# Shaping a minibinder against a Flavobacterium four-helix bundle protein

The target is a four-helix bundle protein from Flavobacterium.

Target sequence: MKTFRDLLIWQKAMALTVHTYAVTSNFATEELASEIRKCSIAIPSIIAEGSGSGTGKDFYKSLGMATGALFAFQTQMEIAFNLNYIPEQEFGIVFENSRELERMIGSFRNKIKETL

Starting binder: MAISSESWKEFMEIYKEAKKRLKEKGIKISDEELYDLVAALYNLAWLADGESLENLEKLFEKVISKEKDPQSKEILRVILEVFIEVRRR

Folding the sequences together gives this model.
């Protein structure tokens, strides 16, 4: 039976959330770590919620909101990196994974738009 | 990978076979561009909601009909062929 869990973007977003918890586990400040984790959870949550809308138009809108949450996540991760909370190698991996997710959401949104 | 994914395995199978066929046809497309395109179409097929192979073909035909570039159309046709073959098994 079809489920939103089959969406590739949901799976990538879930993986990004799990990875985020790992890279923030040793942050010197809990406030920033907590904010980044909340942002990372929002992304797969918005995708799952939008998949339940039943129309491509509504899902397209929800995916725009997911992109917005992803941008907030990237901003907070860059702040953490600039403050030296994350080593360069770990930051590069998690950030590149977020960029891949951004492309996948964008490409999917474009295809939805083409079929509206 | 934290989540078991039959859909991810299917997506990767489609991507790898499409890449192989496009290379054999001499059609140039970057790995990243093809990856993103196949992923987008895989998610779009999900949105069409578990419909029959017939409905999947109709969806792809709609996407192909909106594409103006002949090489891009051929790339989409290769992806469709692979998608259908994988789903029939």
């Amino acid at each position: 039976m079809k489920t939103f869990r089959d969406l590739l973007i949901w799976q990538k977003a879930m993986a990004l959330t799990v990875h985020t918890y790992a890279v923030t586990s040793n942050f010197a400040t809990e406030e920033l770590a907590s904010e980044i984790r909340k942002c990372s959870i929002a992304i797969p949550s918005i995708i799952a919620e939008g998949s339940g809308s039943g129309t491509g138009k509504d899902f397209y809108k929800s995916l725009g909101m997911a992109t917005g949450a992803l941008f907030a996540f990237q901003t907070q991760m860059e702040i953490a990196f600039n403050l030296n909370y994350i080593p360069e190698q770990e930051f590069g991996i998690v950030f590149e994974n977020s960029r891949e997710l951004e492309r996948m959401i964008g490409s999917f949104r474009n295809k939805i738009k083409e079929t509206l | 990978m934290a989540i078991s994914s039959e859909s991810w395995k299917e997506f990767m199978e489609i991507y790898k076979e499409a890449k192989k066929r496009l290379k054999e046809k001499g059609i140039k497309i970057s790995d990243e561009e093809l990856y993103d395109l196949v992923a987008a179409l895989y998610n779009l097929a999900w949105l069409a909601d578990g419909e029959s192979l017939e409905n999947l073909e109709k969806l792809f035909e709609k996407v192909i009909s909106k594409e103006k570039d002949p090489q891009s159309k051929e790339i989409l046709r290769v992806i469709l062929e692979v998608f259908i073959e994988v789903r029939r098994r």

Every structure and binding outcome here comes from computation, not from experiment.

## The F108 patch and the L8 region

Could you tell me whether the binder swap L47M tends to improve or spoil binding? It is predicted to improve it, and this candidate becomes the current lead. On binder helix 2, leucine rests against target F59 and I112. Methionine keeps both and also reaches target F108, so its longer, flexible chain probably fits this hydrophobic patch better. Elsewhere, binder L59 meets target T115, while binder S7 loses a hydrogen bond.

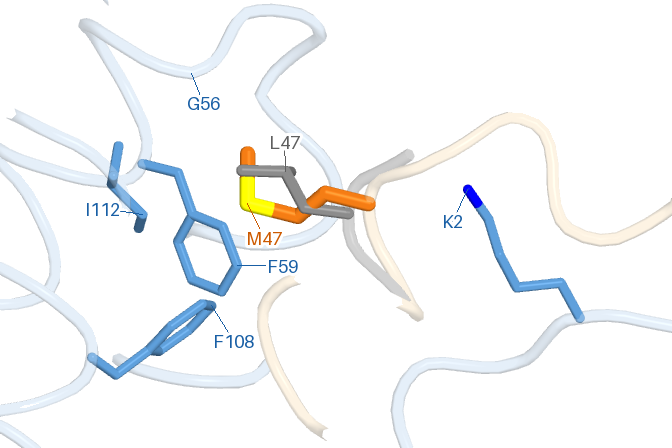
L47M beside target F59, F108 and I112, with the old side chain gray, the new one orange and target residues blue. Each close-up shows one of several predicted models, with close polar atoms joined by dashes; only those that persist from model to model count as bonds in the text.

What's the binding verdict on E32L, Y42K and M47L together? Unfavorable: predicted binding is far weaker, and the lead stands. Binder L32 still touches target R103 but cannot form glutamate's salt bridge, and restoring leucine at 47 gives up target F108. Binder K42 stays against target L8. Either lost interaction could contribute.

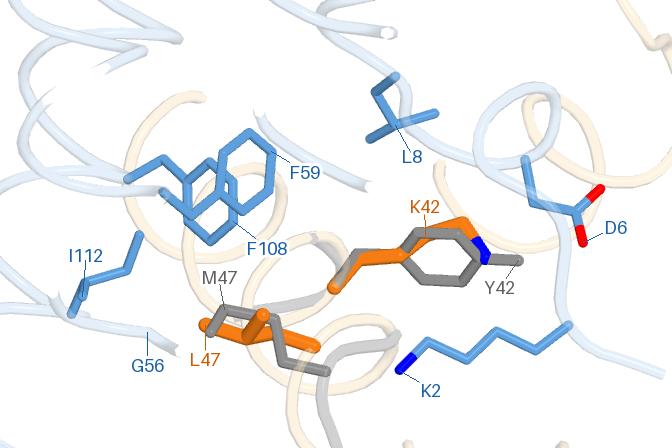
M47L and Y42K with target L8, F59, F108 and I112.

Is a candidate with D36W, A40W, N43L and K62Y a stronger or weaker binder than the current lead? Far weaker in the prediction, which cannot place it reliably. In the lead, binder D36 pairs with target R103, A40 sits against target S107, and N43 hydrogen-bonds to the backbone of target L8. Bulky tryptophans and lost polar groups may disrupt this stretch of helix 2.

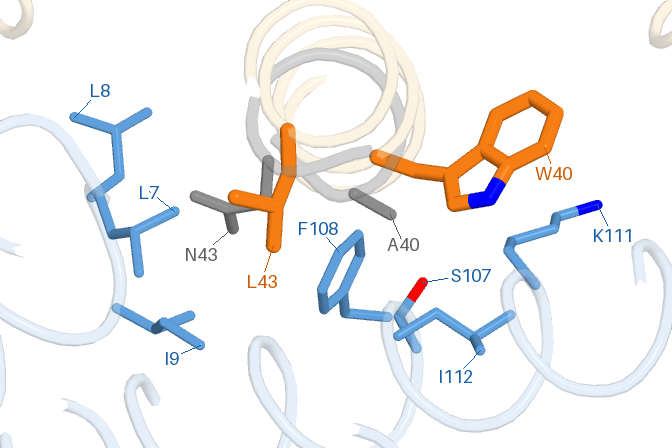
N43L and A40W with target L7, L8, S107 and F108.

Does the M1N candidate gain or lose affinity compared with the current lead? Neither; predicted affinity is conserved, and the swap is not kept. The binder's first residue only grazes target A15 as methionine and finds no lasting partner as asparagine, which suggests little is at stake here.

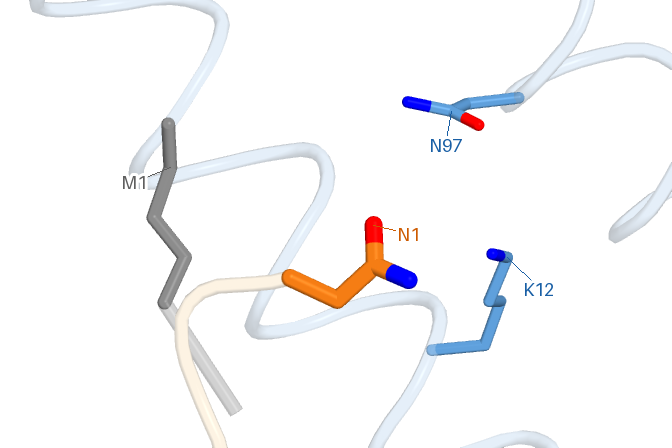
M1N with target K12 and N97, the old binder overlaid on the new pose.

If N43Q were the only difference from the current lead, would binding remain the same? Yes, it is expected to stay about level, so N43 remains. Glutamine preserves the contacts with target L7, L8 and F108 and the hydrogen bond to the L8 backbone. It also reaches target I9 and bonds to its backbone, while binder L59 leaves target T115. Extra contacts need not mean a better design.

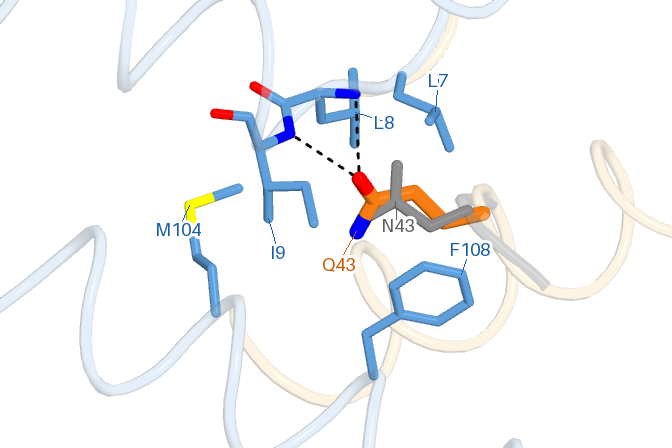
N43Q with target L7, L8, I9 and F108.

## Around target S107, K111 and T115

Does a candidate carrying D36E, L41V, L44N and L59E bind more tightly than the current lead? No; computed binding is far weaker, with no dependable placement. In the lead, binder L41 lies against target K111, L59 against target T115, and L44 against target F108, K111, I112 and T115. Making these leucines smaller, polar or charged plausibly erodes a hydrophobic face.

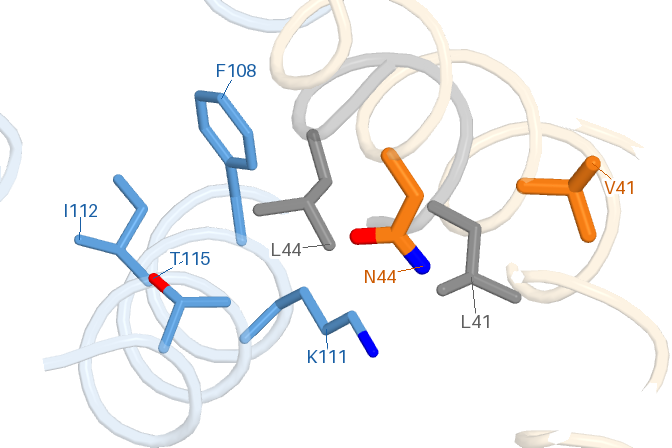
L44N and L41V with target F108, K111, I112 and T115.

Do E32D, L37Y, A40L and N43V together tend to improve or spoil binding? They are predicted to spoil it badly, leaving the complex too uncertain to read new contacts. Valine lacks the amide that binder N43 offers the target backbone, and leucine at 40 may crowd target S107. Aspartate at 32 also has less reach toward target R103.

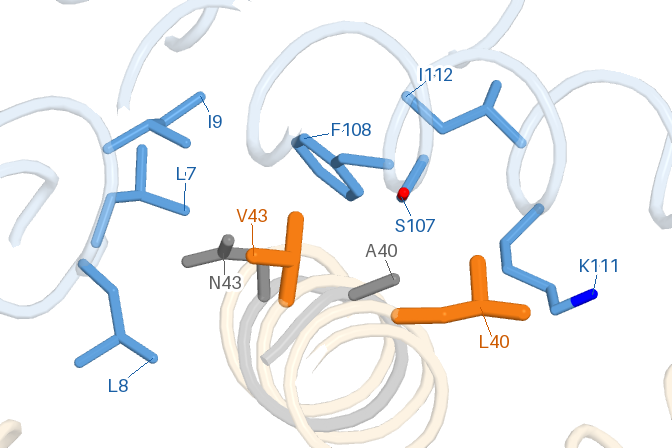
N43V and A40L with target L8, S107 and F108, the candidate overlaid on the earlier design's pose.

What's the verdict on S7T, L44Q, M47A and K62L? Unfavorable: modelled binding is much weaker. Binder Q44 gains a hydrogen bond to the backbone of target K111 but releases target I112 and T115. Alanine at 47 falls short of the hydrophobic patch, and leucine at 62 loses lysine's bond to the target T115 backbone. Lost nonpolar contact is a likely cause, even though binder T7 now meets target Q11.

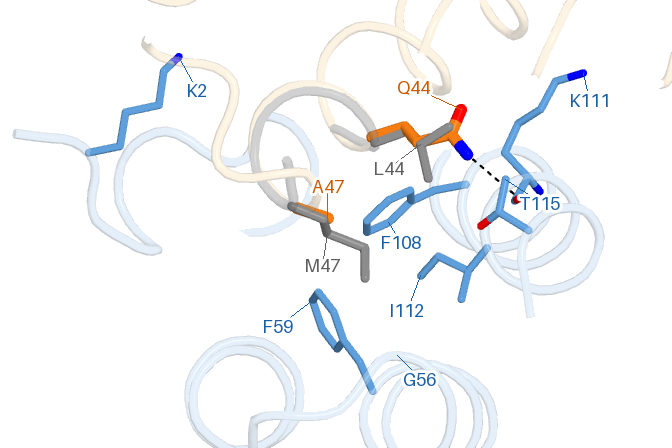
L44Q and M47A with target F59, F108, K111 and I112.

Is the candidate with F11L, E32Q, K62Q and K66T stronger or weaker than the current lead? Much weaker, by prediction, so the lead still carries only L47M. Binder L11 and Q62 preserve their predecessors' contacts. Neutral Q32, however, loses the salt bridge to target R103, and short T66 loses the hydrogen bond to the target E114 backbone. These losses, with reduced packing around target K111 and T115, may explain the drop.

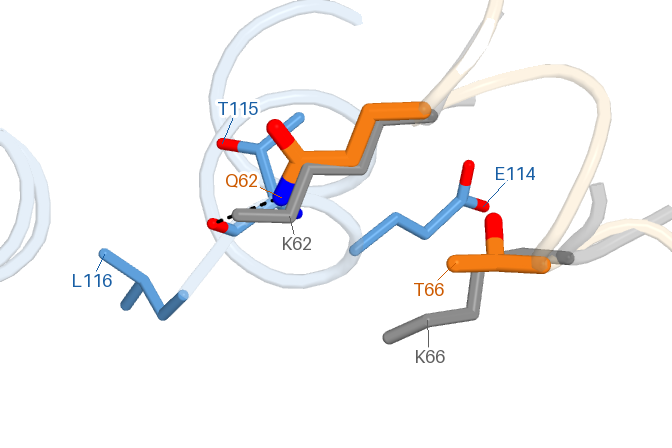
K62Q and K66T with target E114, T115 and L116.

## The target's N-terminal segment

Does combining S5T, S7A, A40G and N43D gain or lose affinity? It gains predicted affinity, and all four swaps enter the current lead. Binder T5 hydrogen-bonds to target Q11, where the previous lead's serine has no steady partner, and binder A7 settles against target D6. Binder D43 bonds to the backbone of target I9 as well as L8, a role suited to a carboxylate accepting from backbone NH groups.

Glycine at 40 only brushes target S107 but may let helix 2 approach, since binder A39 now meets target M104 and the binder D36 backbone bonds to target S107. No swap is isolated, and N43Q reaches I9 without a predicted gain, so that bond alone is a doubtful explanation.

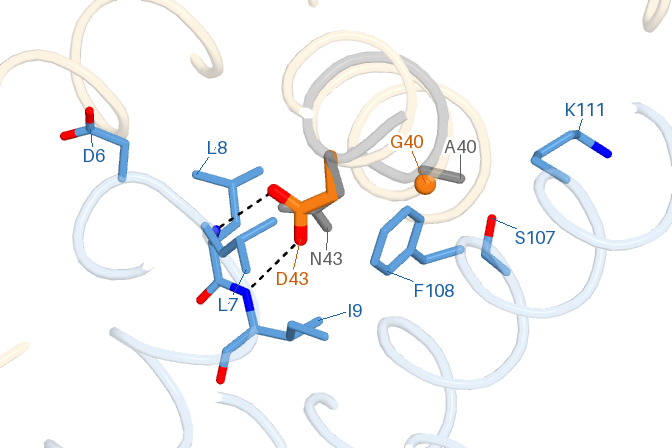
N43D and A40G with target L7, L8, I9, S107 and F108.

If A2E, Y42H and D49P were the only differences from the current lead, would binding remain the same? No, it is predicted to increase, and all three are carried forward. Their own contacts explain little: binder E2 has no steady partner, H42 touches target L8 as tyrosine does, and P49 only skims target K2. Nearby, the backbones of binder A48 and G50 gain hydrogen bonds to target K2, perhaps because proline restrains the loop. Binder I3 also meets target K12.

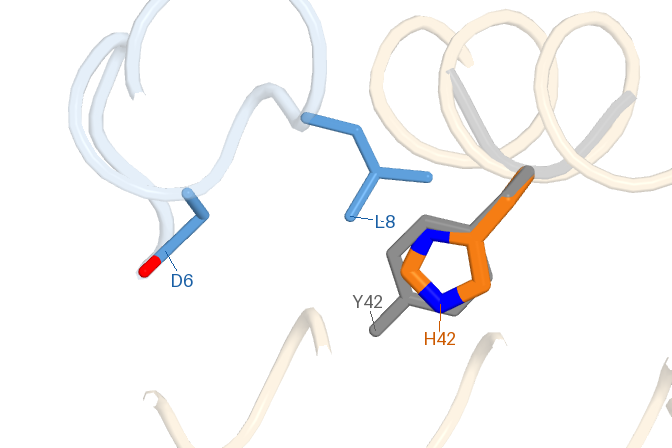
Y42H with target D6 and L8.

## Along the target helix from E100 to T115

With L37Y, L41A, L44F and A48I, does the binder hold the target more tightly than the current lead does? No; predicted binding is far weaker. The swapped positions keep their partners, so the contacts give only a partial account. Binder G50 loses its bond to target K2, and binder L59 parts from target T115. Rigid phenylalanine may fit poorly beside target F108, or alanine may cover target K111 less well.

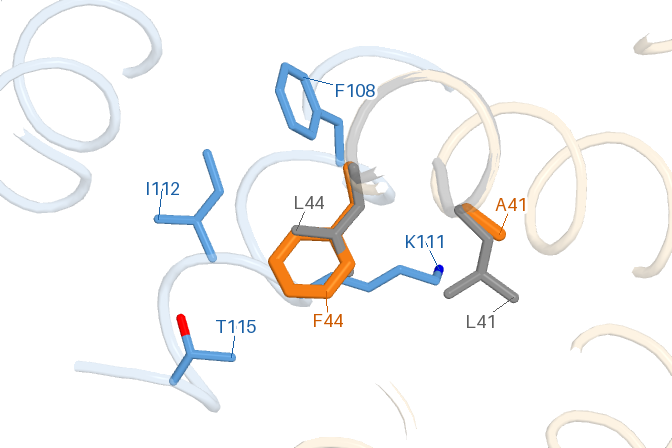
L44F and L41A with target F108, K111, I112 and T115.

Would M1L, D36W, A48L and E51K tend to improve or spoil binding? They spoil it severely in the prediction, and no trustworthy arrangement emerges. Tryptophan removes the charge that pairs with target R103, while E51K reverses the charge of a binder residue bonded to the backbone of target M1. Either could matter.

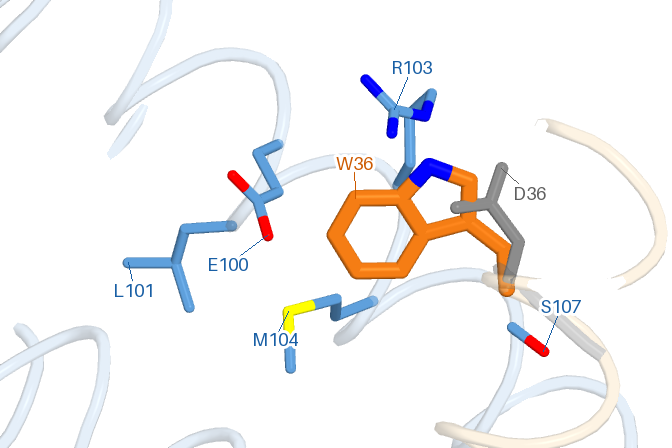
D36W with target E100, R103, M104 and S107, the candidate overlaid on the earlier design's pose.

What's the binding verdict on D36A? Indifferent: no real change is predicted, and the lead keeps D36. Alanine still touches target R103 and keeps its backbone bond to target S107. The salt bridges from binder D36 and E32 disappear, as do hydrogen bonds from binder Y35 and K66. These links seem dispensable here, which cautions against blaming earlier drops on them alone.

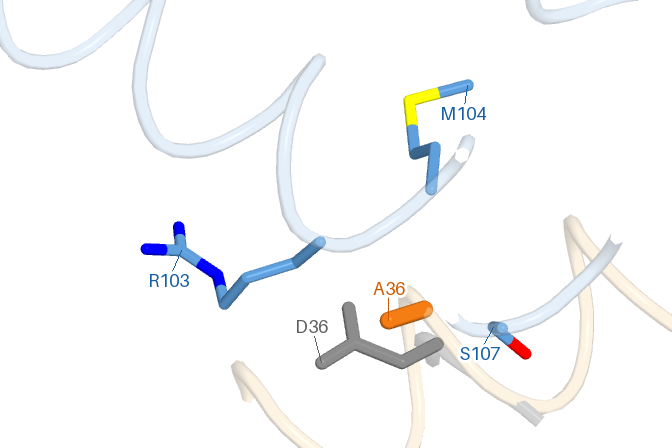
D36A with target R103, M104 and S107.

Is the L59V candidate a stronger or weaker binder than the current lead? Neither; it is computed to be about on par, and L59 stays. The shorter valine on binder helix 3 scarcely reaches target T115, suggesting that this contact contributes little.

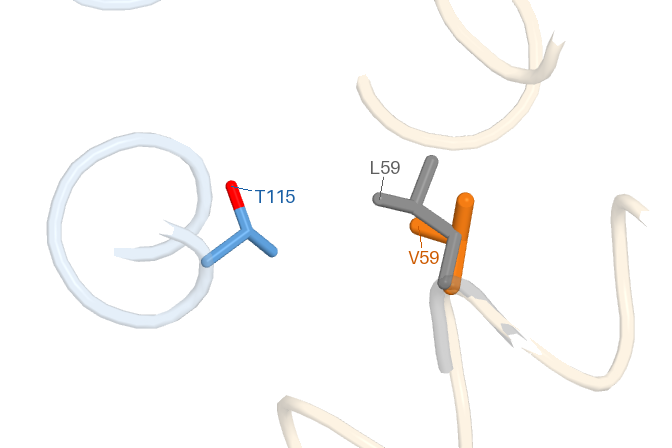
L59V with target T115.

Does a candidate with F11L, D36W and P49N gain or lose affinity against the current lead? It loses predicted affinity and is set aside. Binder W36 spreads over target E100, R103 and M104 without a salt bridge, L11 still meets target L8, and N49 drifts from target K2. Binder I3 loses target K12 and A15, and binder T5 its bond to target Q11. Since alanine is tolerated at 36, added bulk or the accompanying swaps are likelier causes than lost charge.

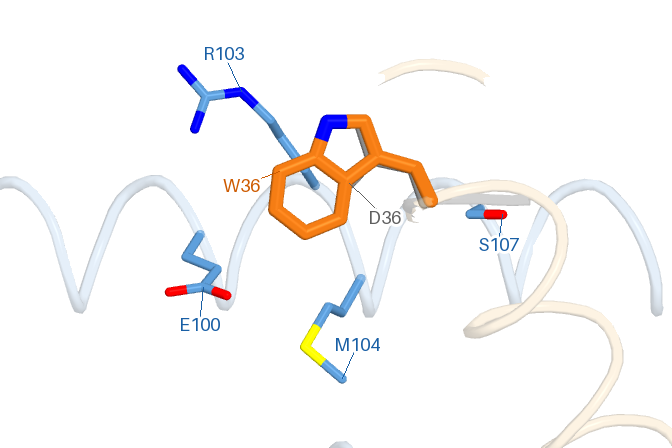
D36W with target E100, R103, M104 and S107.

## The whole interface

The best design combines A2E, S5T, S7A, A40G, Y42H, N43D, L47M and D49P. It is predicted to bind far better than the start, with a confidently modelled interface.

Final binder: MEISTEAWKEFMEIYKEAKKRLKEKGIKISDEELYDLVAGLHDLAWMAPGESLENLEKLFEKVISKEKDPQSKEILRVILEVFIEVRRR

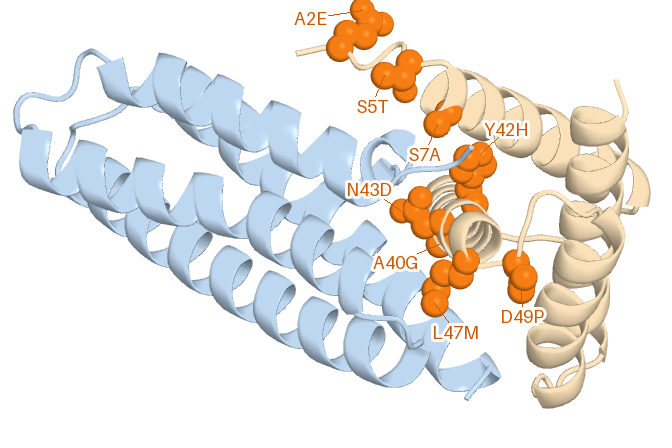
The final complex, with the target pale blue, the binder pale orange and side chains that differ from the start as orange spheres.

The predictions favor flexible, nonpolar side chains against target F59, F108 and I112. Methionine at binder position 47 has the clearest support, and leucine appears to suit 44. Binder W8 and W46 also make broad contacts, although neither is ever swapped.

Toward the target's N-terminus, they favor a hydrogen-bond acceptor at binder position 43, facing the backbone of target L8 and I9. Aspartate there succeeds in company with binder T5, A7 and a tiny G40. A binder loop at 48–50 that offers its backbone to target K2 also accompanies a gain. Binder positions 1, 36 and 59 tolerate the single swaps tried.

The predictions disfavor candidates with bulky residues at binder positions 36 or 40, nonpolar ones at 43, polar or aromatic ones at 44, or replacements for E32. Each of those warnings comes from combined swaps, so the share of any one position remains uncertain.